# A minibinder for the WH1 domain of Still life

The target was the WH1 domain of Drosophila melanogaster protein still life, isoform SIF type 1.

Target sequence: RRDGHLLSSFRLWAEVFHVSASGAGTVKWQQVSEDLVPVNITCIQDSPECIFHITAYNSQVDKILDVRLVQPGTRIGQASECFVYWKDPMTNDTWGLNFTSPIDAKQFRECCSPSFKFS

Starting binder sequence: GGERALRMVKERFEERGLEQELRRLEYYVEKWGEDDEEMERLLLEVARRYLNGEISDDEFIIKFARIIREYSSYGEELKKYLEESLQ

Predicted complex (target, then binder):
Amino acid sequence: RRDGHLLSSFRLWAEVFHVSASGAGTVKWQQVSEDLVPVNITCIQDSPECIFHITAYNSQVDKILDVRLVQPGTRIGQASECFVYWKDPMTNDTWGLNFTSPIDAKQFRECCSPSFKFS
Amino acid sequence: GGERALRMVKERFEERGLEQELRRLEYYVEKWGEDDEEMERLLLEVARRYLNGEISDDEFIIKFARIIREYSSYGEELKKYLEESLQ
């Protein structure tokens, strides 16, 4: 039942944004989702580090977001009460999620916290 | 705008265990819902299609939010947030 390795999966609605580290010219957010998409956040490891697999697909079932967020160590920035962002160390790209409500942004930050275990 | 359409689907959402999704859409209406007759007509139409089984839960959420965004200042405010985050 519970053994201290509770692996959870969350589904939050968001618009997905991306900044490419390798892009030429001015650094700008690009929206990679055409609309709201369900974003899946799965804790795939909780020791020794927490690893969250964050994925989303567009309406054509193309994977538009597929990253791992490792805690501790990842700084999660916030541009509005609904918009969070972080840098992917594998690519040096920045990803952003604009949630439909501030409750979702708070849940994202709490779920991706190394202290998150049981509700 | 949009509160009436949410009231139409509230019982169905509760029956299907979608209370959190309902609260998300209520926030969206409160934050972005303009007083616009065409927007309300479109939202009511989407709600009727949902209740008739023509579109899924996810399709309703997507279409409902899209209509509200299209009739609001959402795009302008989002652009500001995005530009500020890169400074």
């Amino acid at each position: 039942r519970r053994d201290g390795h509770l692996l959870s999966s969350f589904r939050l609605w968001a618009e997905v944004f991306h900044v490419s580290a390798s892009g030429a010219g001015t650094v700008k957010w690009q929206q990679v989702s055409e609309d709201l998409v369900p974003v899946n956040i799965t804790c795939i490891q909780d020791s020794p580090e927490c690893i969250f697999h964050i994925t989303a697909y567009n309406s054509q079932v193309d994977k538009i977001l597929d990253v791992r967020l490792v805690q501790p160590g990842t700084r999660i920035g916030q541009a509005s009460e609904c918009f969070v962002y972080w840098k992917d160390p594998m690519t040096n790209d920045t990803w952003g999620l604009n949630f439909t409500s501030p409750i979702d942004a708070k849940q994202f930050r709490e779920c991706c916290s190394p202290s998150f275990k049981f509700s | 705008g949009g509160e009436r359409a949410l009231r139409m689907v509230k019982e169905r959402f509760e029956e299907r265990g979608l209370e959190q999704e309902l609260r998300r859409l209520e926030y969206y209406v409160e934050k972005w819902g303009e007083d616009d007759e065409e927007m309300e007509r479109l939202l009511l139409e989407v709600a009727r299609r949902y209740l008739n089984g023509e579109i899924s839960d996810d399709e309703f959420i997507i279409k409902f939010a899209r209509i509200i965004r299209e009739y609001s200042s959402y795009g302008e405010e989002l652009k500001k947030y995005l530009e500020e985050s890169l400074q």

All structures and outcomes described here were computed with a structural model and remain plausible but untested predictions.

## Helix 4 and the surface around target Trp13 and Asp35

The first mutant, I61L, changed a binder isoleucine in helix 4 that rested against target Trp13. Predicted binding was essentially unchanged, and the starting sequence remained the working design. Leucine met the same indole ring, suggesting that either aliphatic shape could cover it.

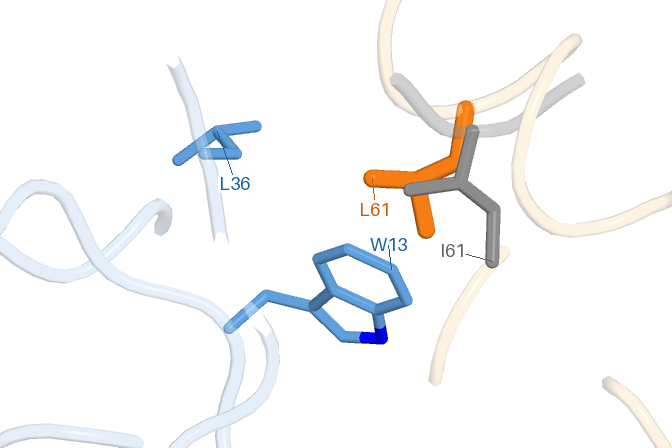
I61L beside target Trp13 and Leu36, with the old side chain in gray, the new one in orange and target residues in blue. Each close-up shows one of several predicted models, with close polar atoms joined by dashes; the text goes by what most predictions agree on, which may be fewer bonds.

R66K replaced the helix 4 arginine that formed a salt bridge with target Asp35. Predicted affinity stayed about level, and the mutation was set aside. Lysine touched Asp35 without bridging to it, so the exact geometry of this pair probably mattered little.

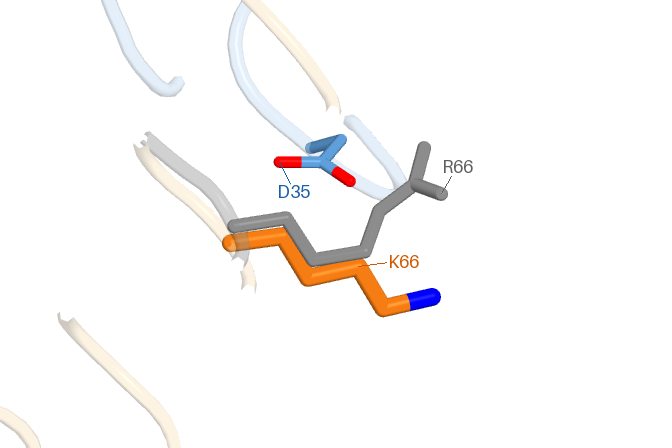
R66K beside target Asp35.

One turn along, R69K altered an arginine that paired with both Glu15 and Asp35 of the target. The mutant was about as likely to bind, by the model, and was not adopted. Lysine preserved both salt bridges, consistent with a site that accepted either positive group.

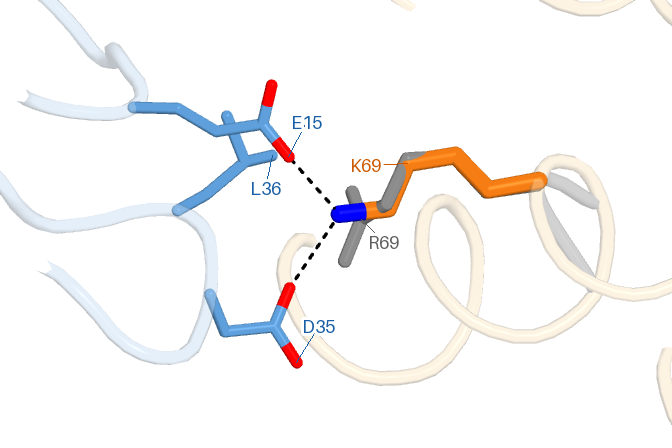
R69K with target Glu15, Asp35 and Leu36.

## The flanking helices and target Thr100

R24K/L78Y changed binder Arg24 in helix 2, which made a salt bridge with target Asp104, and binder Leu78 in helix 5, which lay against target Phe17. Predicted binding was far weaker, and both mutations were dropped. The model could not place the binder reliably. Tyrosine may have been too bulky beside Phe17, but the two effects could not be separated.

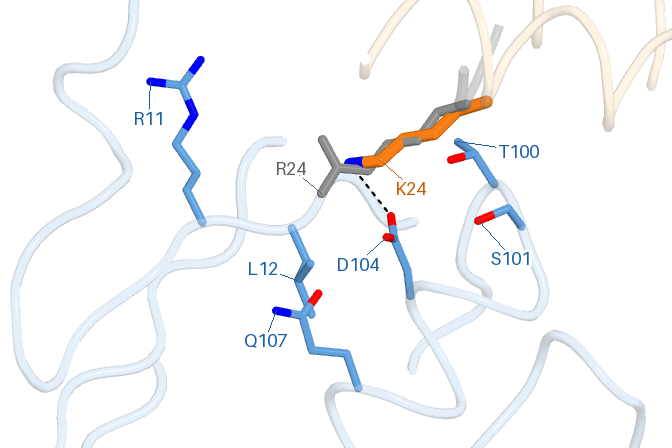
R24K with target Thr100, Ser101, Asp104 and Gln107.

In Y28E/I61F, the binder residues replaced were Tyr28 of helix 2, which touched target Thr100, and Ile61, which touched target Trp13. This mutant was a better predicted binder and became the working design. Binder Phe61 spanned target Trp13, Leu36 and Thr100, while Glu28 only grazed that threonine. The larger ring plausibly filled the space between these residues more fully, although neither mutation was tested alone.

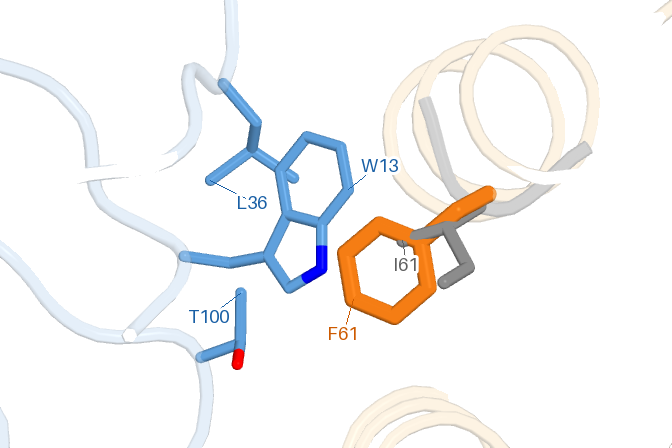
I61F with target Trp13, Leu36 and Thr100.

Y27E/S85I involved both flanks. In helix 2, binder Tyr27 hydrogen-bonded to target Glu81 and lay against Cys82, Thr100, Ser101 and Pro102. In helix 5, binder Ser85 hydrogen-bonded to target Trp29 and touched Tyr85. Predicted affinity was much lower, so the working design stood. No dependable arrangement of the complex emerged. Both mutations removed a hydrogen-bonding hydroxyl, and one also traded a ring for a negative charge near target Glu81, so either could have been responsible.

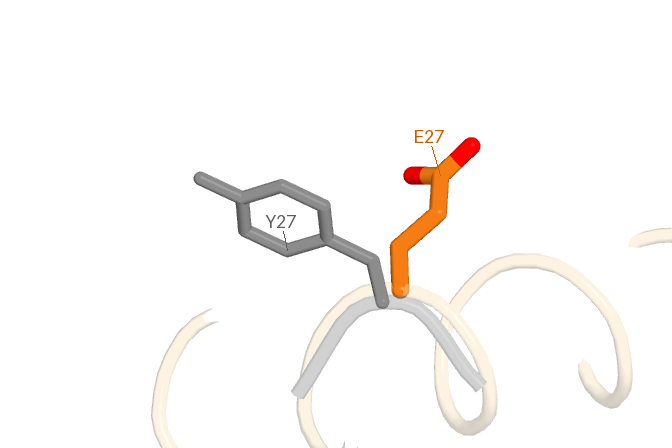
Y27E, with the old binder overlaid on the new pose and no target residue near enough to draw.

Y81V put a small, branched side chain in place of a helix 5 tyrosine that leaned on target Ser80. Predicted binding improved, and the mutation was carried forward. Valine nestled against target Ala79, Ser80 and Phe83, suggesting that a compact nonpolar group fitted this strand surface better than a long phenolic one.

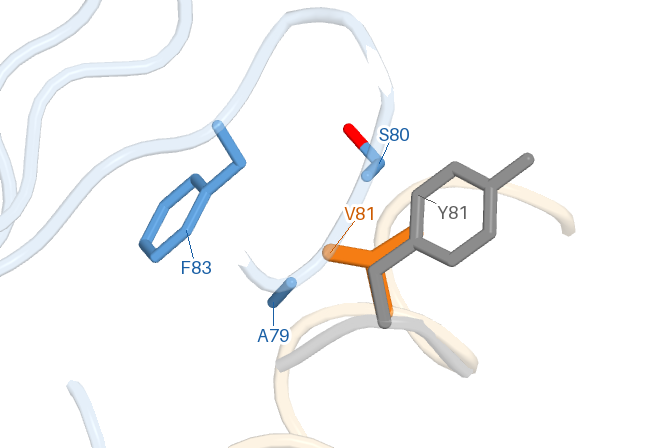
Y81V with target Ala79, Ser80 and Phe83.

## The nonpolar patches and their charged neighbors

A65F/L82I enlarged a helix 4 alanine that scarcely reached target Leu36 and reshaped a helix 5 leucine lying among target Phe17, Trp29 and Phe83. There was little change in predicted affinity, and neither mutation was kept. Binder Ile82 retained those partners and the backbone hydrogen bond to Trp29, while binder Phe65 reached target Leu36 and Thr100. Losses elsewhere, including the salt bridge from binder Asp58 to target Arg11, may have offset the added packing.

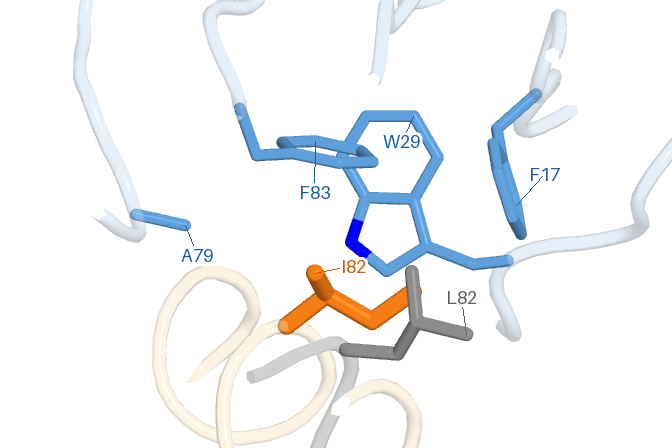
L82I with target Phe17, Trp29, Ala79 and Phe83.

E21M removed a helix 2 glutamate that, in the working design, also paired with target Arg11. Predicted binding was much the same, so glutamate stayed. Methionine gave up the salt bridge and merely brushed target Trp13. The ion pair was perhaps dispensable because binder Asp58 still engaged that arginine.

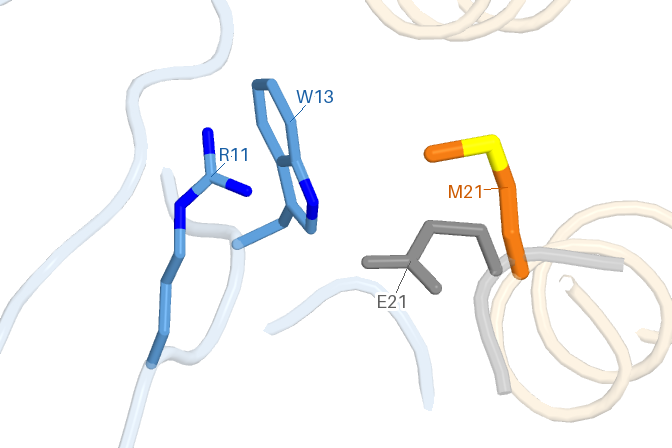
E21M with target Arg11 and Trp13.

With R69F, an aromatic ring replaced the binder arginine that now bridged to target Glu15 and touched Leu36. By the model, the mutant was far less likely to bind, and it was discarded. Its position on the target was too uncertain to read contacts from. Since lysine had been tolerated earlier, the likely cause was a rigid, uncharged group where Glu15 needed a positive partner.

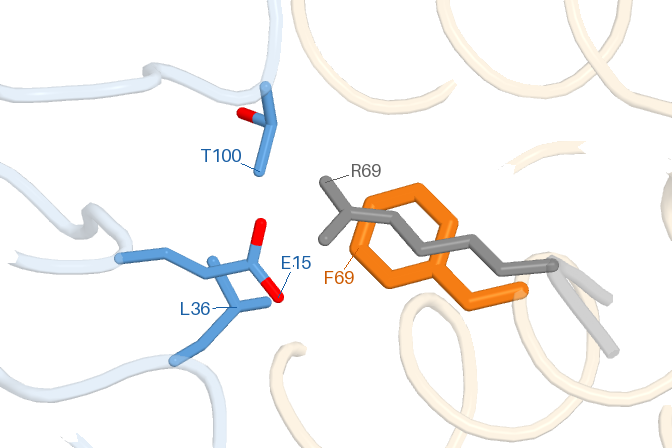
R69F with target Glu15, Leu36 and Thr100.

R24Y exchanged the binder arginine paired with target Asp104 for tyrosine. The result was a poorer predicted binder, which was not retained. Tyrosine hydrogen-bonded to Asp104 and touched target Trp13 and Thr100, but binder Phe61 lost its hold on Leu36 and Thr100, and binder Asp58 parted from target Arg11. The new ring may have competed with its neighbors for the same surface.

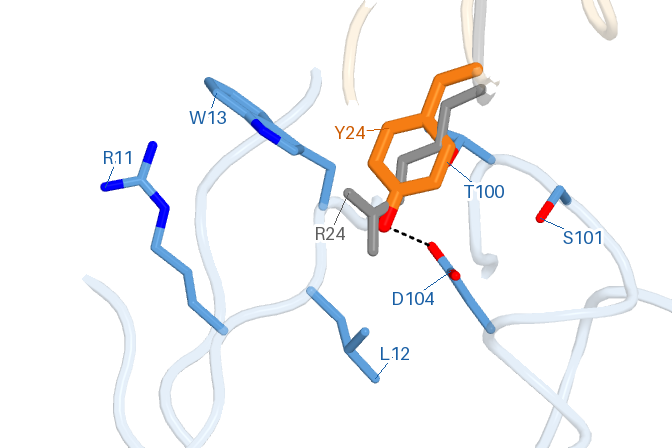
R24Y with target Arg11, Trp13, Thr100 and Asp104.

F61I/R69K restored isoleucine where the binder's ring covered target Trp13, Leu36 and Thr100, and put lysine in place of the arginine contacting target Glu15 and Leu36. Predicted binding was reduced, leaving the working design as it was. The isoleucine reached only Trp13, and the lysine hardly met either partner. R69K alone had been neutral in the starting sequence, which pointed toward the missing ring, although lysine's looser contact here may have contributed.

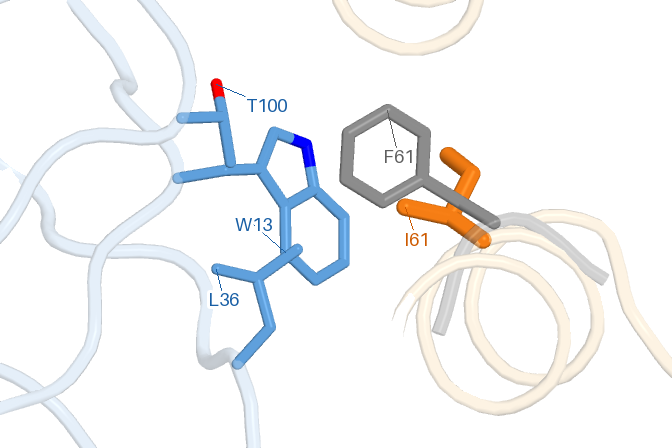
F61I with target Trp13, Leu36 and Thr100.

## The acidic sites at target Asp35 and Asp104

I62E/R66K changed two helix 4 residues: Ile62, which sat against target Trp13 and Asp35, and Arg66, the salt-bridge partner of that aspartate. Predicted affinity was lower, and the pair was left behind. Lysine maintained the bridge, but glutamate lost the Trp13 contact and brought its negative charge close to Asp35. As R66K had earlier made little difference, repulsion and lost packing at position 62 were the likelier explanation.

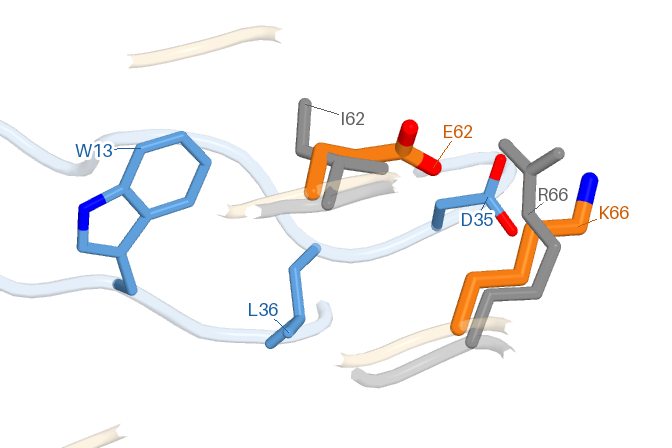
I62E/R66K with target Trp13, Asp35 and Leu36.

R24N/R66K replaced the binder arginines that formed salt bridges with target Asp104 and Asp35, respectively. Predicted binding was stronger, and both mutations entered the working design. Binder Asn24 hydrogen-bonded to target Thr100, Ser101 and Asp104, and binder Gln20 gained hydrogen bonds to target Asp104 and Gln107. The lysine kept the bridge to Asp35. A short amide, able to donate and accept hydrogen bonds, probably suited this polar site better than longer or bulkier groups, though R24N was never tested alone.

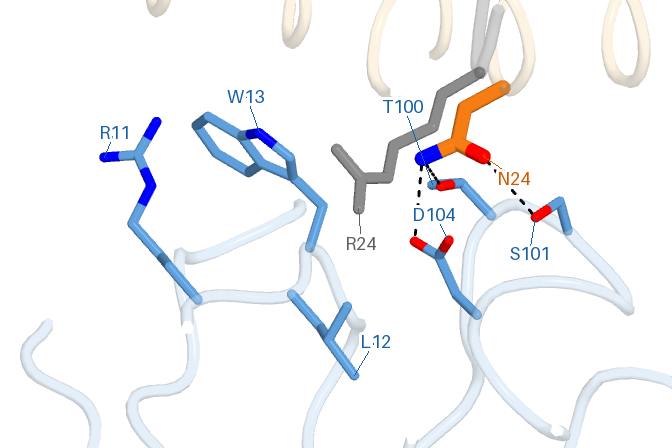
R24N with target Thr100, Ser101 and Asp104.

## The interface as a whole

The best design carried R24N/Y28E/I61F/R66K/Y81V, and its predicted binding was far stronger than that of the starting binder.

Final sequence: GGERALRMVKERFEERGLEQELRNLEYEVEKWGEDDEEMERLLLEVARRYLNGEISDDEFFIKFAKIIREYSSYGEELKKVLEESLQ

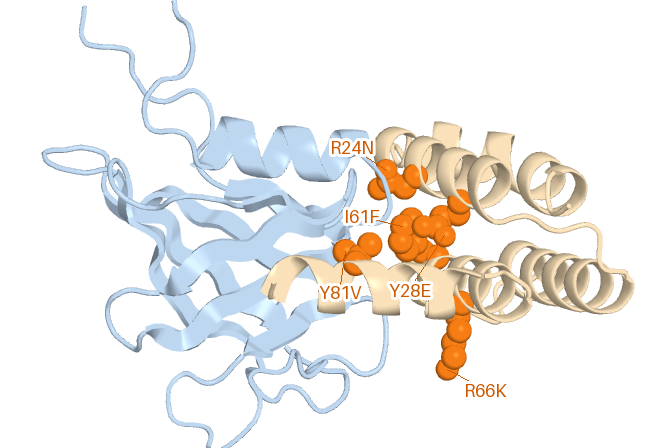
The final complex, with the target in pale blue, the binder in pale orange and side chains that differ from the start as orange spheres.

On binder helix 4, the predictions favored an aromatic ring at position 61 across target Trp13, Leu36 and Thr100, with a nonpolar neighbor at 62. Positive residues at 66 and 69 matched target Asp35 and Glu15, and binder Asp58 faced target Arg11.

On helix 2, the favored design had a short amide at 24, supported by Gln20, and kept Tyr27 and Lys31 beside target Glu81. On helix 5, it had a compact nonpolar residue at 81, aliphatic side chains at 78, 82 and 86 over the patch formed by target Phe17, Trp29 and Phe83, and hydrogen-bonding hydroxyls at 74 and 85.

The predictions disfavored aromatic rings at binder positions 24 and 69, the pairs R24K/L78Y and Y27E/S85I, and probably an acid at 62. Extra contacts appeared to bring no benefit when they came at the expense of a neighbor's packing or charge pairing.